The starting design is a 118-residue nanobody, modelled against a DUF1292 domain-containing protein. All structures and binding outcomes here are computed predictions, not measurements.

Target: MQITTASLIVNPCDDEYDDMALLCCHSEDGELFSLTRFPDENEVEITIRDDKTHTVSSLKVTFSAERLLVEIDPADGNELDGHKVFEIHHSTSADELRDVEETLQIILENVGTYVSEIA

Starting nanobody, numbered sequentially along the chain: QVQLQESGGGLVQAGGSLRLSCAASGSFFYSIRSGWYRQAPGKEREFVAAITLSGSTRYADSVKGRFTISRDNAKNTVYLQMNSLKPEDTAVYYCAVLTLTPDLTTYWGQGTQVTVSS

This is the structural model for those sequences.
């Protein structure tokens, strides 16, 4: 699945919602893509197309200045329209990339693999 | 540009039940999460319950098993079913909604009073 967005929006610790970590964006069509994590849980919640939501217990996320790549187990893809790879092309400003990277590390802690392609 | 209106508060005896509603209006795409918070006199506002877009729910330990958060997307409304109410549940209850419009913003309601008599 390929998504284009102007910016990735993050909150590493939403203390109003029990320290939920969040990464989200709107596609060009205005549809939500999000990753959410409560730090005391062992799953990441993935939302696509506003209404397709599934929690996964394993994923790999690769992040660069132009791309966010999310890979899930094929079995989990059945609940997400058969998609097992999500490629988000983003134009997030350079001074926000560290905040995105920090938030991804929190989201993926003990659940997934984080690969940084930020120089 | 999101407006929230709470309703359903009132006076109830201990052991009773109330159902709070939070109706959302205005321009927003999605409620990434919705929640209920409360503030008793002389205390800080505290988290009560939250529901995500997926329907995943979280509760404060003090209300777990007694309160249920739910959502009706067709009505843009979030509910808090409060059962087995105790005097310590007495507070002003606030609805909050996190949405992306286009910035990530939390909107708050005006609050509704819940009073539980012993």
């Amino acid at each position: 699945m390929q998504i284009t967005t102007a910016s990735l929006i993050v909150n590493p610790c939403d203390d109003e919602y029990d320290d939920m970590a969040l990464l989200c964006c709107h596609s060009e069509d205005g549809e939500l893509f999000s990753l959410t994590r409560f730090p005391d849980e062992n799953e990441v919640e993935i939302t696509i197309r506003d209404d397709k939501t599934h929690t996964v217990s394993s994923l790999k996320v690769t992040f660069s200045a132009e791309r966010l790549l999310v890979e899930i187990d094929p079995a989990d893809g059945n609940e997400l329209d058969g998609h097992k790879v999500f490629e988000i092309h983003h134009s997030t400003s350079a001074d926000e990339l560290r905040d995105v990277e920090e938030t991804l590390q929190i989201i993926l802690e003990n659940v997934g693999t984080y690969v940084s392609e930020i120089a | 540009q999101v407006q929230l209106q709470e309703s359903g508060g009132g006076l109830v005896q201990a052991g009773g039940s109330l159902r709070l509603s939070c109706a959302a209006s205005g321009s927003f795409f999605y409620s990434i999460r919705s929640g209920w918070y409360r503030q008793a006199p002389g205390k800080e506002r505290e988290f009560v319950a939250a529901i995500t877009l997926s329907g995943s729910t979280r509760y404060a330990d003090s209300v777990k098993g007694r309160f249920t958060i739910s959502r009706d997307n067709a009505k843009n409304t979030v509910y808090l079913q409060m059962n087995s109410l105790k005097p310590e549940d007495t507070a002003v209850y606030y609805c909050a909604v996190l949405t992306l419009t286009p910035d990530l913003t939390t909107y708050w309601g005006q609050g509704t009073q819940v009073t539980v008599s012993s």

The nanobody lies across target strands and their neighbouring acidic loops. Its CDR1 and CDR3 cover a largely hydrophobic patch that includes target I9, L22, C24 and L32. CDR2 meets target F38 and E45, while framework residues reach target E16. Each variant is compared with the template, the best design so far.

## Variant 1

What happens with R58->S + L98->V, in CDR2 and CDR3?

Result: The variant ranks lower and has no reliable pose. In the template, R58 lies against target F38 and forms salt bridges with D18, D40 and E41, while L98 only grazes the target. Losing the positive charge is a plausible cause, but the two substitutions are not separated.

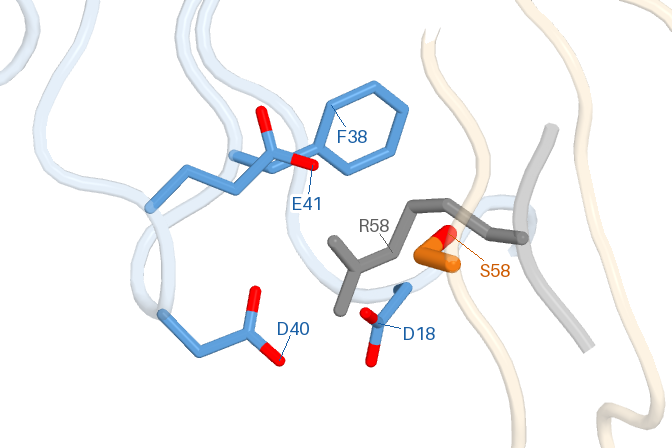
R58->S near target D18, F38, D40 and E41, with the old side chain gray, the new one orange and target residues blue. In every panel, a dashed line is a polar contact in that particular model; the discussion ignores those that don't recur across predictions.

## Variant 2

How does L98->R fare alone?

Result: Computed binding goes down, and the placement becomes uncertain. Leucine brushes target D14, Y17, M20 and L22. Arginine could complement the aspartate, but probably suits the hydrophobic neighbours poorly.

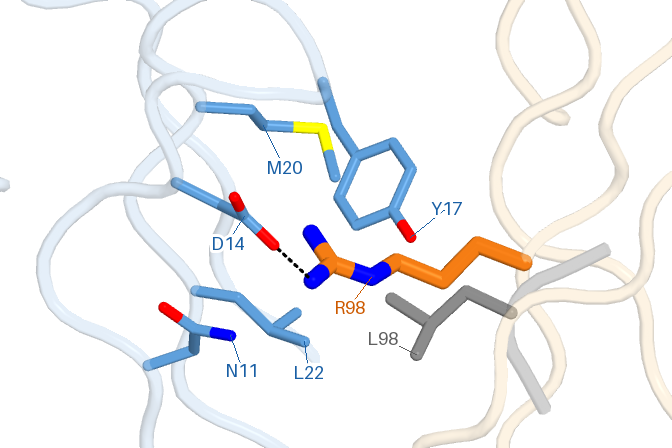
L98->R near target D14, Y17, M20 and L22.

## Variant 3

What follows from S34->A in CDR1 + L100->K in CDR3?

Result: The modelled interface deteriorates, leaving no dependable pose. S34 only skims target Y17, whereas L100 rests on I9, C24, C25 and H26. Burying a lysine there could be costly, though the alanine may also contribute.

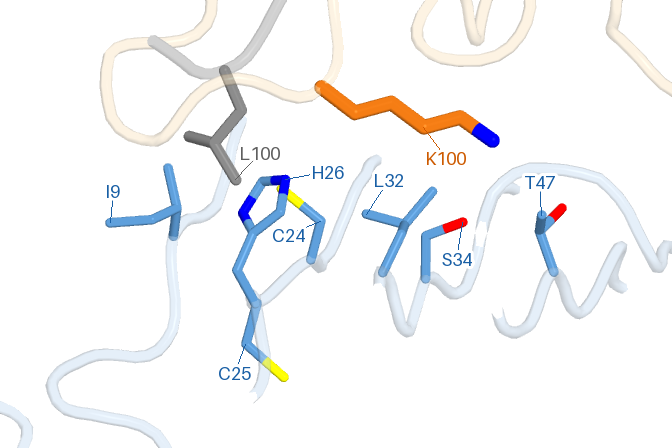
L100->K near target I9, C24, C25 and H26.

## Variant 4

Does R58->I + V97->W, in CDR2 and CDR3, help or hurt?

Result: This pair ranks lower, without a trustworthy pose. Isoleucine cannot make R58's salt bridges, and tryptophan adds bulk where valine scarcely reaches target Y17. Either could be responsible.

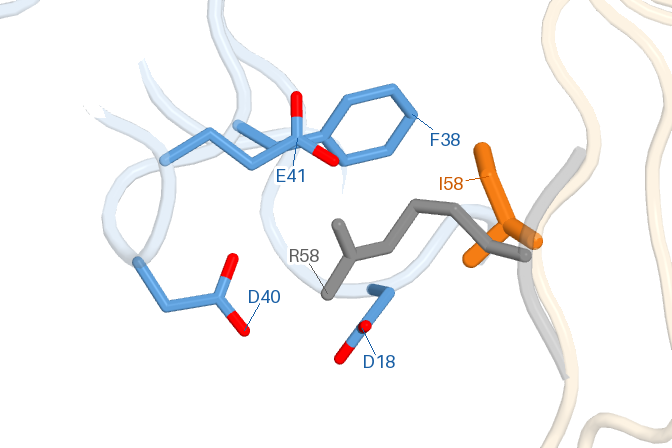
R58->I, laid onto the template's pose, near target D18, F38, D40 and E41.

## Variant 5

What does L98->W do?

Result: Computed binding drops, and no clear pose emerges. Tryptophan is hydrophobic like leucine, but its large, rigid ring may not fit beside target Y17, M20 and L22.

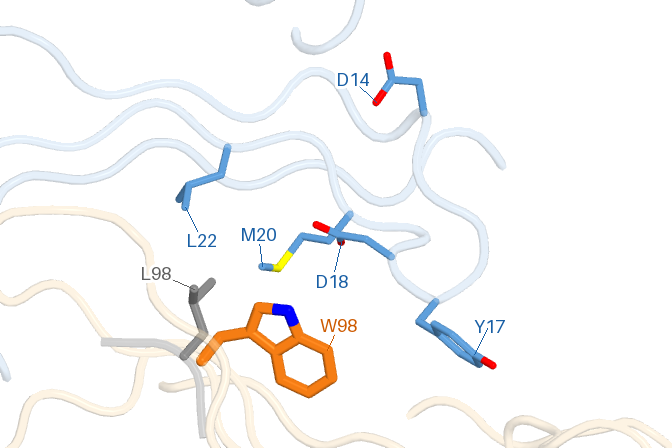
L98->W near target Y17, M20 and L22.

## Variant 6

How does a shorter side chain fare in L100->V?

Result: The ranking is essentially unchanged, and the template stays. Valine gives up target I9, C24 and C25, keeps H26, and adds L32 and a backbone hydrogen bond to H26. Elsewhere, binder A96 and W108 lose their contacts with target Y17 and E16. Gains and losses seem to balance.

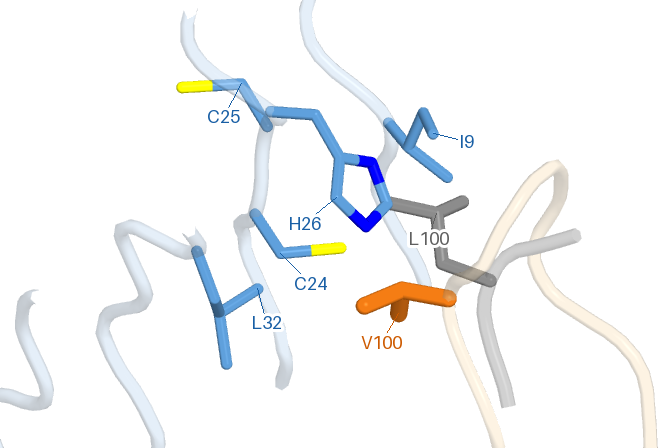
L100->V near target I9, C24, H26 and L32.

## Variant 7

What comes of L104->G in CDR3?

Result: The variant ranks lower and cannot be placed with confidence. Leucine covers target I9 and L22. Glycine has no side chain to do so, and may also loosen the loop.

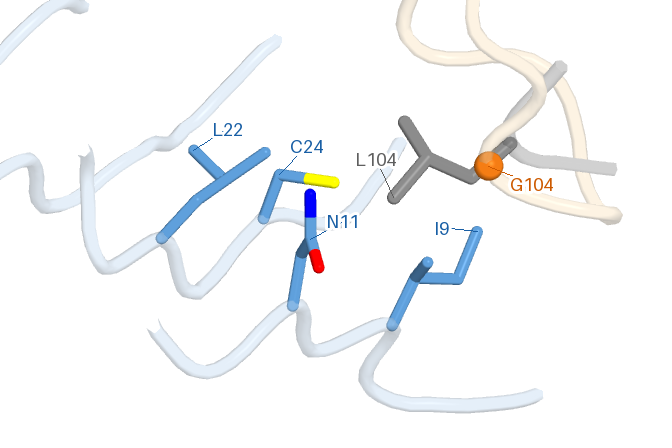
L104->G near target I9 and L22.

## Variant 8

What about Y30->W in CDR1 + S56->K in CDR2?

Result: The modelled interface improves, and this becomes the template. Y30 touches target L32 and D50; W30 instead hydrogen-bonds to D50 and lies against D50 and D51. S56 hardly reaches target E45, whereas K56 runs along F38 and E41 and forms salt bridges with E41 and E43.

Binder I32, R33 and S54 also gain contacts, while Y37, A96 and W108 lose some. Lysine suits this acidic edge, but neither substitution can be credited alone.

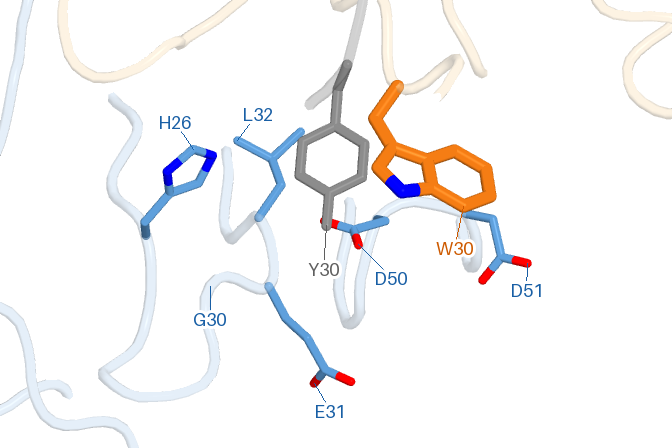
Y30->W near target L32, D50 and D51.

## Variant 9

How does L98->R behave in this template?

Result: Computed binding goes down sharply, with no settled pose. Leucine now just brushes target M20 and L22, so even a light contact may call for a nonpolar side chain.

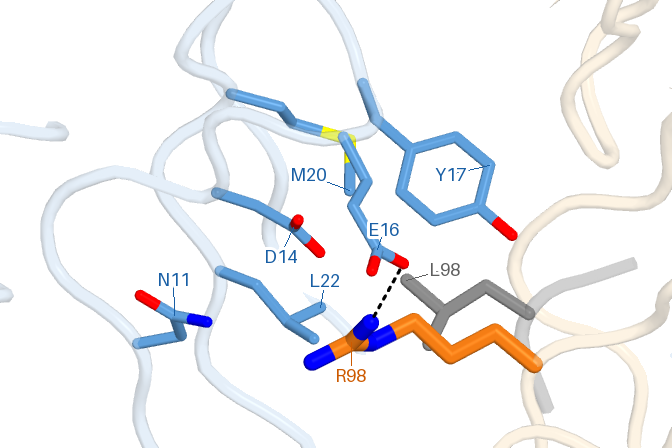
L98->R near target Y17, M20 and L22.

## Variant 10

What is the effect of S54->G in CDR2?

Result: It ranks higher and is carried forward. Glycine loses serine's side-chain hydrogen bond to target E45 and its packing on E45 and T53, but keeps the backbone bond to E45. Binder I32 gains target L32. The contacts do not fully explain the gain; glycine may let the turn sit more comfortably.

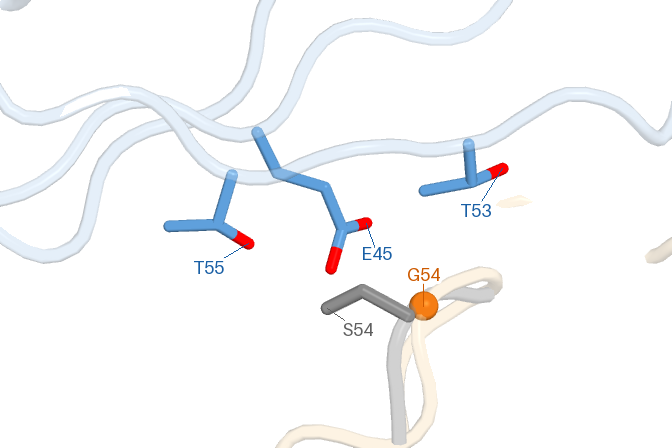
S54->G near target E45 and T53.

## Variant 11

Where does F29->A + L100->P + T106->R, across CDR1 and CDR3, lead?

Result: The modelled interface deteriorates. Neither residue at 29 holds a steady contact. Proline keeps target C24 and H26, but loses C25 and leucine's backbone hydrogen bond to H26. R106 trades threonine's packing on target Y17 for a salt bridge with D18. Binder R33 also reaches D18, while W30 leaves target D51. The new charge pairs apparently fail to offset the losses.

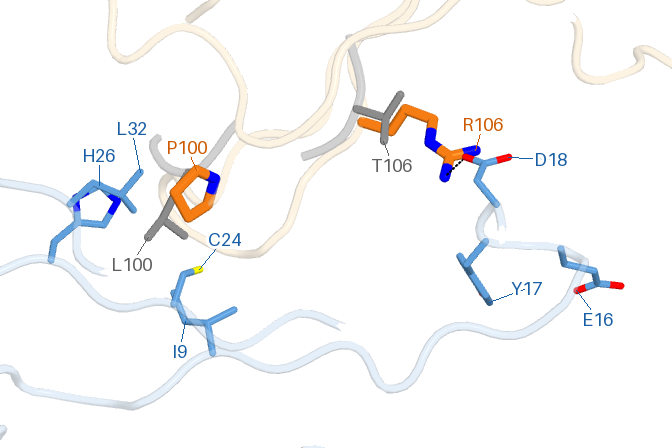
L100->P and T106->R near target Y17, D18, C24 and H26.

## Variant 12

What does R33->P do in CDR1?

Result: The variant ranks far lower. Proline still touches target Y17 and M20, but lacks arginine's hydrogen bond to the Y17 backbone. Binder W30 and I32 lose contacts, and L100 shifts from target C25 toward L22 and L32. Proline's constrained backbone may distort the strand leaving CDR1.

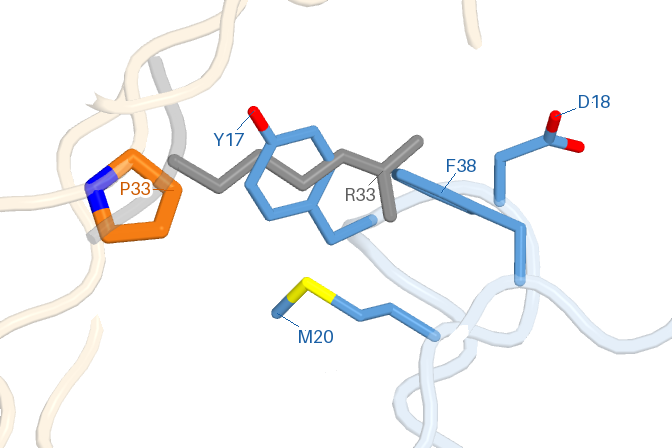
R33->P near target Y17, M20 and F38.

## Variant 13

With G54 in place, how does L98->R fare?

Result: Computed binding goes down. Leucine now packs against target Y17; arginine abandons it for a salt bridge with D18, while binder Y37 picks up Y17. The charge pair seems a poor exchange for leucine's nonpolar contact.

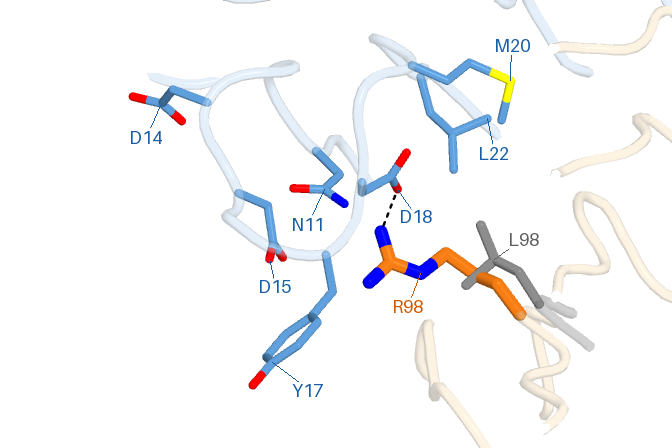
L98->R near target Y17, D18 and M20.

## Variant 14

What happens when R33->P + L98->R are combined?

Result: The modelled interface deteriorates severely. Both residues touch target Y17 and make backbone hydrogen bonds with it, P33 keeps M20, and R98 forms salt bridges with D14 and E16. Binder W30, L100 and P102 find new partners, but W30 leaves target D50 and D51, and I32 leaves L22. The new bonds do not rescue two individually unfavorable substitutions.

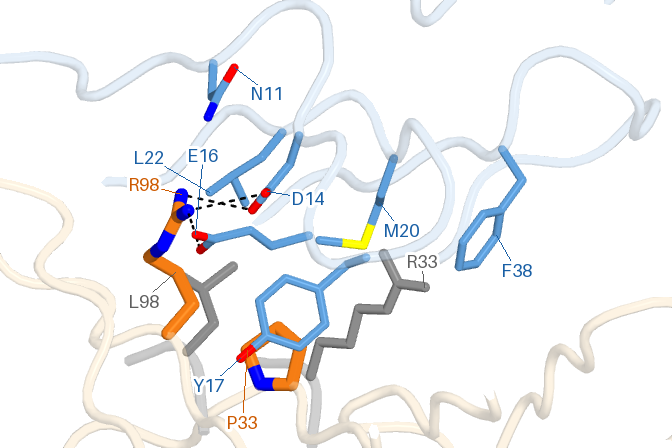
R33->P and L98->R near target D14, E16, Y17 and M20.

## Variant 15

How does F29->Y + R33->F + L98->I, in CDR1 and CDR3, compare?

Result: Computed binding goes up, giving a new template. Position 29 still has no lasting contact, and I98 meets target Y17 as leucine does. F33 forgoes arginine's hydrogen bond but keeps target Y17 and M20 and adds F38. Binder R58 gains packing on target D18, and T106 a hydrogen bond to Y17. An aromatic ring plausibly suits this pocket, although its effect is not isolated.

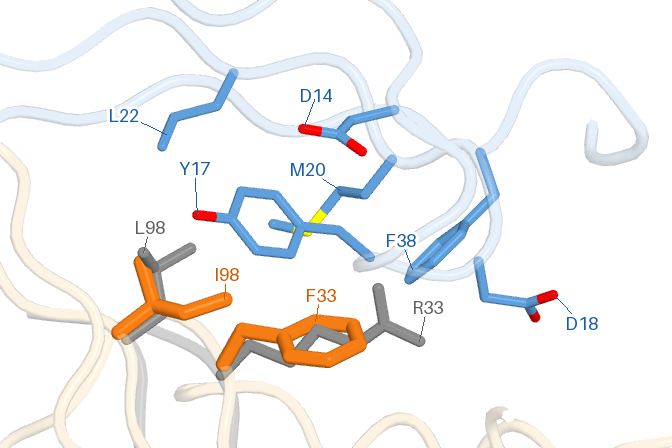
R33->F and L98->I near target Y17, M20 and F38.

## Variant 16

What does the reversal I98->L bring?

Result: It ranks higher and becomes the template. Both isomers rest on target Y17, so the contacts leave the difference unexplained. Leucine's shape may fit better, which suggests the previous gain came from the CDR1 substitutions.

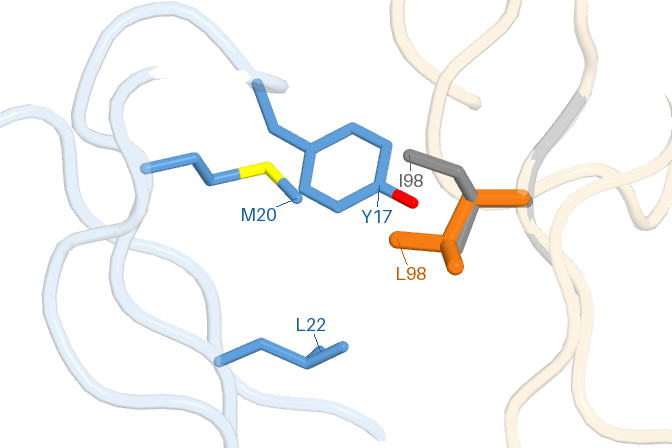
I98->L near target Y17, M20 and L22.

## What the predictions favor

The best design is variant 16, which carries F29->Y + Y30->W + R33->F + S54->G + S56->K. It ranks far higher than the start and has a confidently predicted interface.

Final nanobody: QVQLQESGGGLVQAGGSLRLSCAASGSFYWSIFSGWYRQAPGKEREFVAAITLGGKTRYADSVKGRFTISRDNAKNTVYLQMNSLKPEDTAVYYCAVLTLTPDLTTYWGQGTQVTVSS

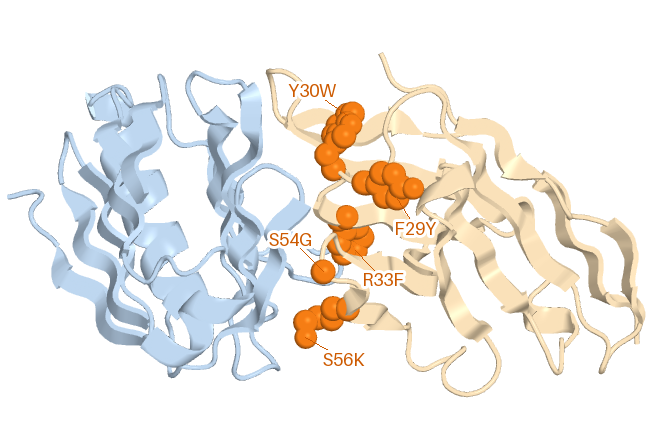
The final complex, with the target pale blue, the binder pale orange and side chains that differ from the start as orange spheres.

The predictions favor nonpolar side chains over the target's hydrophobic surface. Binder I32, L100 and L104 cover the patch around target I9, L22 and C24, with valine tolerated at 100. Aromatic F33 meets target Y17, M20 and F38, and leucine is the best residue tried at 98.

Positive charge is favored at the acidic rim, where binder K56 and R58 pair with target D18, D40, E41 and E43, and binder R45 with target E16. Glycine at 54 keeps a backbone bond to target E45. Binder Y29 and W30 make no steady final contact, so their value is uncertain.

The predictions disfavor proline at 33, arginine or tryptophan at 98, and glycine at 104. Replacing R58, or putting lysine or proline at 100, is also suspect, though tested only in combinations. Even on this acidic target, an extra salt bridge does not ensure better predicted binding.